Side-chain swaps in a nanobody against a SnoaL-like enzyme

The target is a predicted SnoaL-like aldol condensation-catalyzing enzyme from Streptomyces.

Target sequence: MSSHQVHFVSEYLETVWNQGQTDLADKYLAADLIQHNPNLPDGREPLVEFIKGFRKQLPDARFEIKRAASSGELVFVHTHFRATATDRGSVVVEIFRLEGGLIVEHWDVRDEIPETTVSGHDVV

Starting nanobody, numbered sequentially: QVQLVESGGGLVQPGGSLRLSCAASGFLPWNTVMAWFRQAPGKEREGVSWLYSFLRVRTYVDSVKDRFTISRHNANNTVYLQMNMLKPEDTAIYYCAAFDFTKGDLTEEDAEYWGQGTQVTVSS

Backbone model:
Amino acid sequence: MSSHQVHFVSEYLETVWNQGQTDLADKYLAADLIQHNPNLPDGREPLVEFIKGFRKQLPDARFEIKRAASSGELVFVHTHFRATATDRGSVVVEIFRLEGGLIVEHWDVRDEIPETTVSGHDVV
Amino acid sequence: QVQLVESGGGLVQPGGSLRLSCAASGFLPWNTVMAWFRQAPGKEREGVSWLYSFLRVRTYVDSVKDRFTISRHNANNTVYLQMNMLKPEDTAIYYCAAFDFTKGDLTEEDAEYWGQGTQVTVSS
Repeated sequence: MSSHQVHFVSEYLETVWNQGQTDLADKYLAADLIQHNPNLPDGREPLVEFIKGFRKQLPDARFEIKRAASSGELVFVHTHFRATATDRGSVVVEIFRLEGGLIVEHWDVRDEIPETTVSGHDVV
Repeated sequence: QVQLVESGGGLVQPGGSLRLSCAASGFLPWNTVMAWFRQAPGKEREGVSWLYSFLRVRTYVDSVKDRFTISRHNANNTVYLQMNMLKPEDTAIYYCAAFDFTKGDLTEEDAEYWGQGTQVTVSS
């Protein structure tokens, strides 16, 4: 596992998403980013516009990284997303492909976090 | 060219339930936030719940948390508000609204589209 790749993606999530430093987006994202989220178009530019709206509408929102791993060009990040400080939140698995030191492709899987689980353990 | 049509309002006793529907016709962009607002007599229209489908995030004003659930039926482009444990203070005209996620603050004045409203009356 490449700790550099995991660190790079973690820095991206913290800097651009959590802190809203979208002016730094070109440090992390390829201009022609390939997007597999069903609700987002390809490209860095539309993603940056989305993140700006995200920070404006949800100023307390945060991704908390729970687990991460890399395999080849791919980085997998298991996160707990909260829209507000008191939100139970969502579980999100982010998948990034890195090429040339940049994120060039993105997938994700999301689900709501239930109030309780059968095991009593959190889903995150 | 988008039209939003609410239905499902009515008279209900305290503790009862209602399910409001908002049928959307026309094209809604990928970055649309669907929301429910309400206006009680003599009060300003206030937000109740927001659905960020593209993030799988739902938010609620504190007074309805754990009683109301916003959801979407993908097949018929309809947004719902399931209202349980209704209280007299929930009496209001309920409005469906659509917002561009990247613009404004998702407050009353920022909505791109409004429905005509449906009356909910909670009275013994």

All structures and changes in binding are computational predictions, and none is confirmed by measurement.

(1) Y52S is expected to weaken binding relative to the starting design. Neither design takes up a reliable position on the target, so contacts cannot explain the cost of removing this CDR2 aromatic ring. The starting design remains the incumbent, meaning the best design so far.

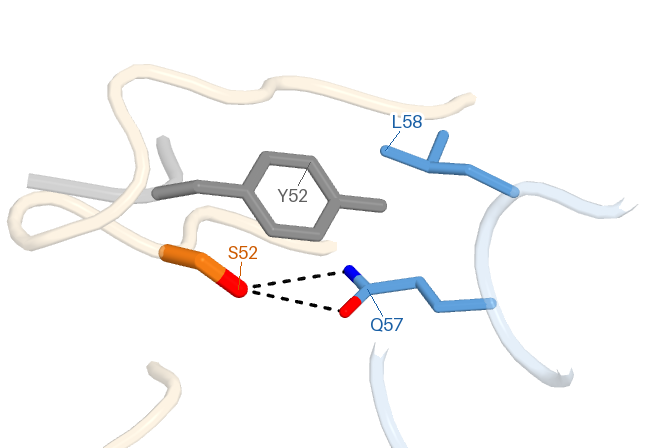
Y52S near target Gln57 and Leu58, with the old side chain gray, the new one orange and target residues blue. Throughout, dashed lines are the polar contacts of just the one model drawn; the text follows the consensus of the predictions, so the two can differ.

(2) Relative to the incumbent, R56L is predicted to strongly favor complex formation. The binder now settles into a defined orientation, with Leu56 of CDR2 against target Arg110, Asp111 and Glu112. Leucine may cover the nonpolar portions of these charged residues while avoiding repulsion from target Arg110. This mutant becomes the incumbent.

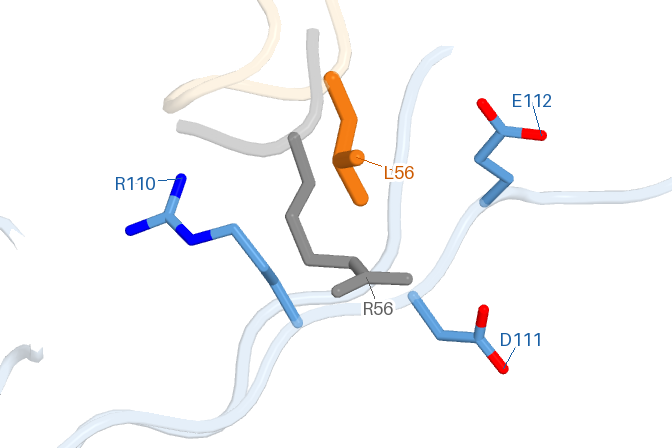
R56L beside target Arg110, Asp111 and Glu112.

(3) Given F54Y, the nanobody is expected to bind much worse. Its Phe54, in CDR2, rests against target Asn39 and Phe50. Tyrosine keeps the Phe50 contact, loses Asn39 and gains a backbone hydrogen bond with target Arg110, while binder Leu55 reaches target Phe54. The cost of burying a hydroxyl may outweigh these gains. The swap is dropped.

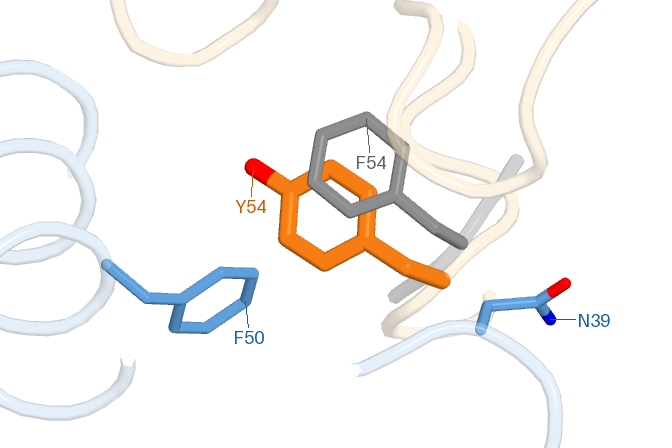
F54Y with target Asn39 and Phe50.

(4) As a result of Y52T+K103S+L106A, predicted affinity decreases sharply. In the incumbent, Tyr52 meets target Leu58, while in CDR3 Leu106 lies against target Gln57 and Lys103 only grazes it. The mutant has no dependable placement and is discarded. Shrinking two packing side chains is a plausible cause, although the swaps cannot be judged separately.

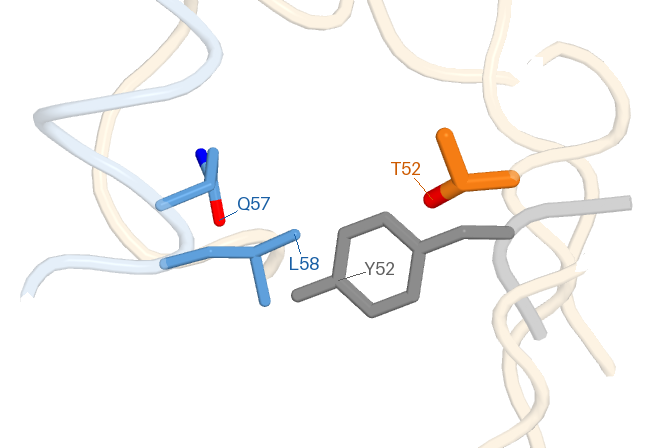
Y52T near target Gln57 and Leu58.

(5) The binder carrying Y52S+L56N+F101Y falls far short of the incumbent in modelled binding. Before the swaps, its Phe101 in CDR3 sits against target Phe50, Gly53, Phe54 and Gln57, with a backbone hydrogen bond to the last. Afterward, the complex is poorly defined, perhaps because three packing positions become more polar at once. The incumbent stands.

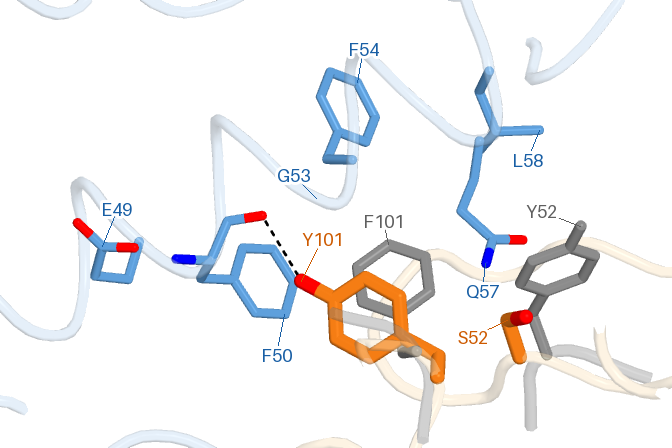
F101Y and Y52S with target Phe50, Gly53, Phe54, Gln57 and Leu58.

(6) The prediction for R58K is weaker binding. Either residue at this CDR2 position forms a salt bridge with target Glu112, and the mutant's Leu55 adds contact with target Phe54, so the contacts show no obvious loss. Arginine's broad guanidinium group may pair better with the carboxylate. The binder keeps Arg58.

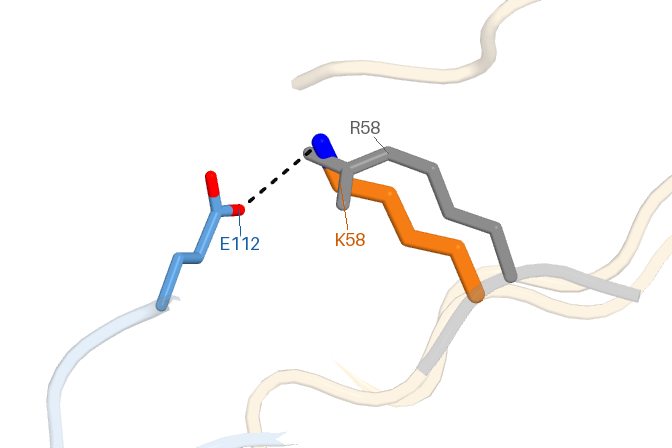
R58K beside target Glu112.

(7) Relative to the incumbent, E108P seems to leave modelled complex formation about the same. Neither glutamate nor proline at this CDR3 position touches the target consistently, which may explain why so different a side chain is tolerated. The swap is not carried forward.

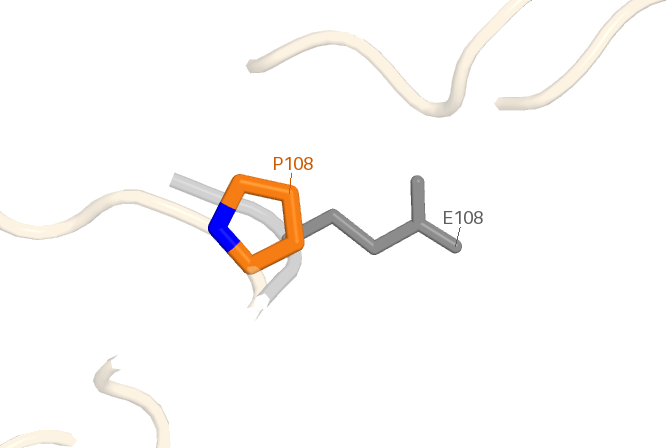
E108P, with no target residue near enough to be drawn.

(8) If given L106D, the nanobody is predicted to bind far worse. Its Leu106 lies against target Gln57, which aspartate scarcely reaches. Binder Gly104 loses its backbone hydrogen bond with that glutamine, although binder Tyr52 gains contact there. The salt bridge from binder Asp105 to target Lys56 gives way to simple packing. A second adjacent negative charge may unsettle the loop, and leucine is retained.

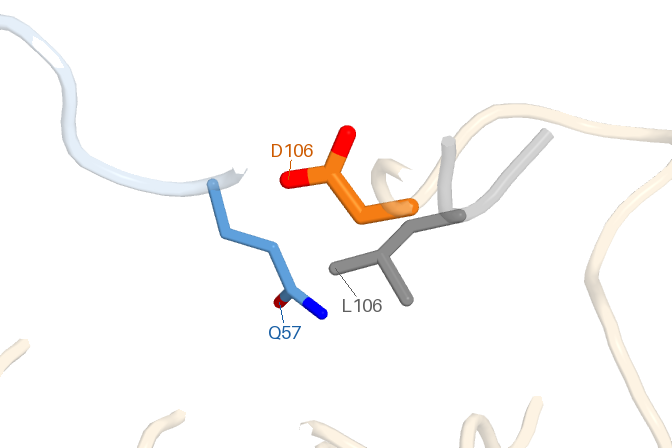
L106D next to target Gln57.

(9) With Y52F, computed affinity increases. Binder Tyr52 contacts target Leu58, whereas phenylalanine meets both Gln57 and Leu58. Taken with the poorer result for serine, this suggests that the ring is useful and fits more closely without its hydroxyl. The new incumbent carries Y52F+R56L.

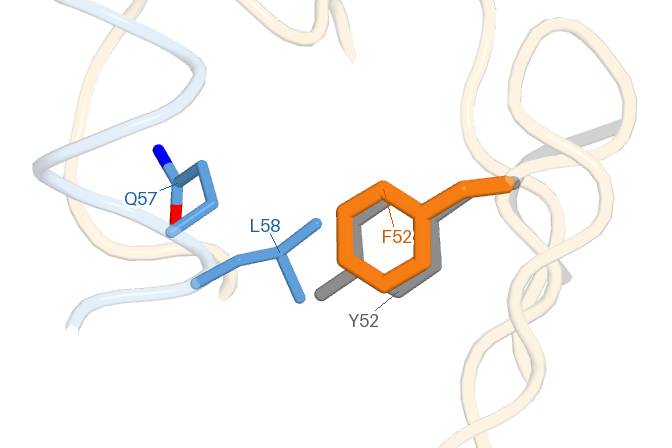
Y52F beside target Gln57 and Leu58.

(10) The L55E+L56I+L106T mutant greatly underperforms the incumbent in predicted binding. The three binder leucines cover target Phe50, the Arg110 to Glu112 stretch and Gln57, respectively, and without them no reliable binding mode emerges. A charge beside an aromatic ring, or the altered shapes of isoleucine and threonine, could be responsible. None of the swaps is kept.

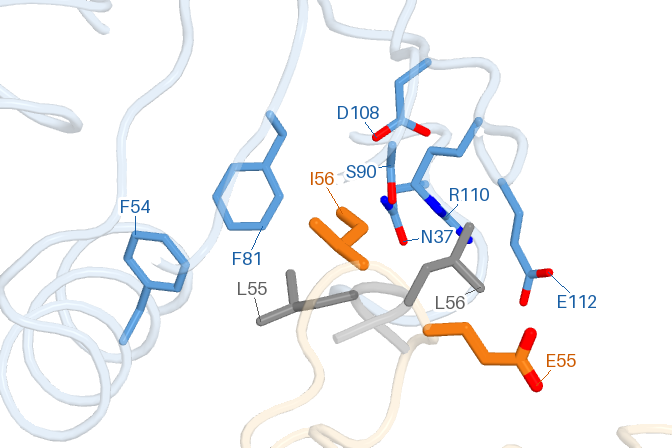
L56I and L55E among target Phe54, Phe81, Ser90, Asp108, Arg110 and Glu112.

(11) G104Y is expected to weaken binding. Gly104 in CDR3 makes backbone hydrogen bonds with target Lys56 and Gln57. Tyrosine preserves only the latter, and binder Val57 loses contact with target Leu58. Glycine may permit a loop shape that tyrosine adopts less easily. The incumbent is unchanged.

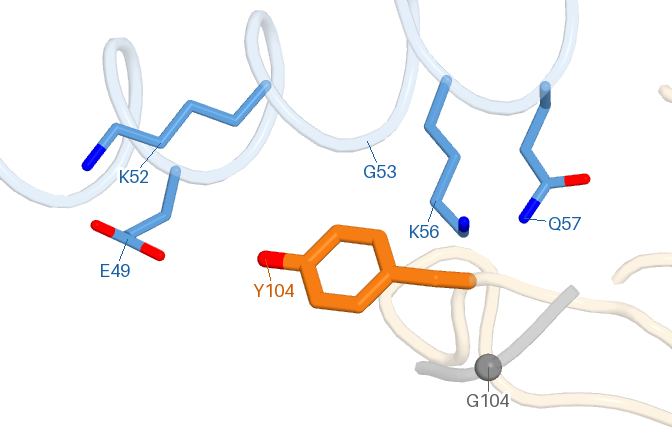
G104Y near target Glu49, Lys52, Gly53, Lys56 and Gln57.

(12) Compared with the incumbent, G104S is predicted to disfavor complex formation. Serine also keeps the backbone bond with target Gln57 and forfeits that with Lys56, while binder Phe52 parts from Gln57. Even a small side chain appears to disturb the loop, pointing to backbone geometry more than bulk. Glycine stays.

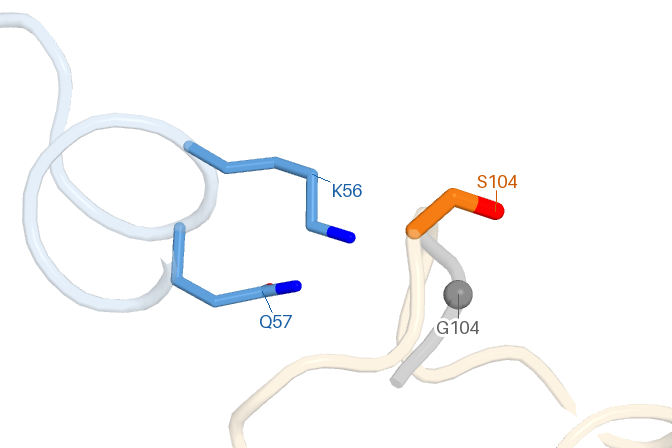
G104S with target Lys56 and Gln57.

(13) Given V57M, the nanobody is expected to bind much less well. Valine and methionine at this CDR2 position both contact target Leu58, Phe81 and Ala83, but the mutant's Phe52 no longer meets target Gln57. The longer, more flexible methionine may crowd this hydrophobic patch and shift its neighbors. Valine is retained.

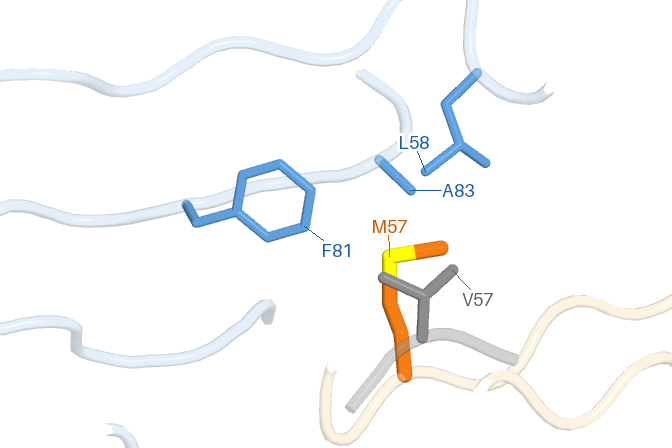
V57M against target Leu58, Phe81 and Ala83.

(14) As a result of W30G+F101W+T102L, predicted affinity increases. In CDR1, Trp30 lies against target Asn39, Leu40 and Phe50, whereas glycine only brushes Asn39. In CDR3, Trp101 preserves the contacts of phenylalanine with target Phe50, Gly53, Phe54 and Gln57, including the backbone hydrogen bond. Binder Leu102 lightly touches target Glu49 and Gly53, where threonine makes no lasting contact. The larger ring at 101 may cover the helix more fully, but no swap can be credited alone. All three enter the incumbent.

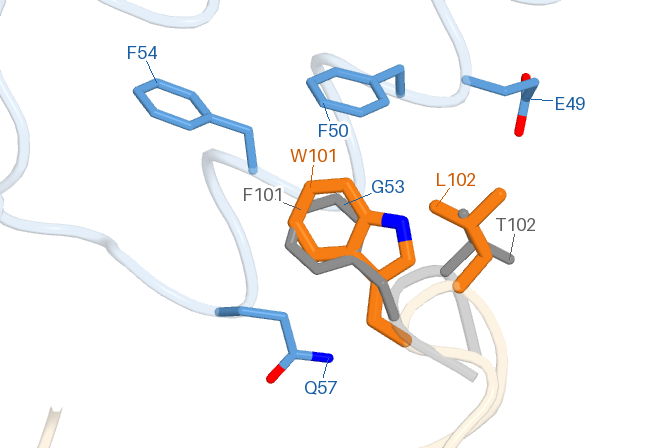
F101W and T102L along target Glu49, Phe50, Gly53, Phe54 and Gln57.

(15) On this background, the binder carrying G104Y underperforms the incumbent in computed binding. Replacing glycine again removes the backbone hydrogen bond with target Lys56 and spares that with Gln57. The preference for glycine thus appears to survive the nearby swaps, and the mutant is set aside.

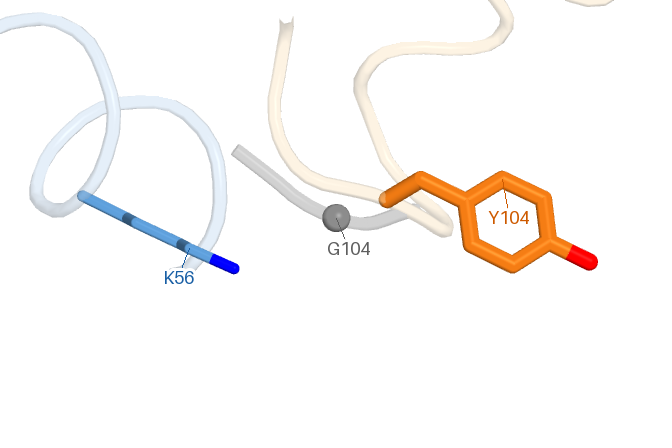
G104Y beside target Lys56.

The best design overall is mutant 14, which carries W30G+Y52F+R56L+F101W+T102L. It is predicted to bind far better than the starting design, and its interface is modelled with moderate confidence.

Final sequence: QVQLVESGGGLVQPGGSLRLSCAASGFLPGNTVMAWFRQAPGKEREGVSWLFSFLLVRTYVDSVKDRFTISRHNANNTVYLQMNMLKPEDTAIYYCAAFDWLKGDLTEEDAEYWGQGTQVTVSS

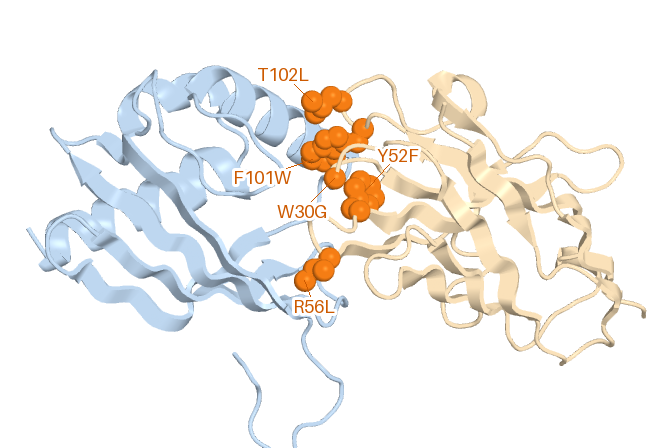
The final complex, with the target pale blue, the binder pale orange and side chains that differ from the start shown as orange spheres.

Against this target, the predictions favor a largely hydrophobic CDR2. Binder Leu56, the source of the largest predicted gain, lies against target Ser90 and Arg110 to Glu112. Binder Phe52 covers target Gln57 and Leu58, binder Phe54 and Leu55 meet target Phe50, and the compact Val57 fits target Leu58, Phe81 and Ala83. At binder position 58, arginine is preferred to lysine for pairing with target Glu112.

In CDR3, the predictions favor a large aromatic residue at 101 against the target helix, with tryptophan supported only in combination with binder Gly30 and Leu102. They also favor keeping Gly104 for backbone bonds with target Lys56 and Gln57, and Leu106 for packing against that glutamine. Between them, binder Asp105, which is never varied, forms a salt bridge with target Lys56. The changes to avoid are a ring hydroxyl at binder position 52 or 54, small or polar replacements for the packing residues, a longer side chain at 57, and the loss of glycine at 104.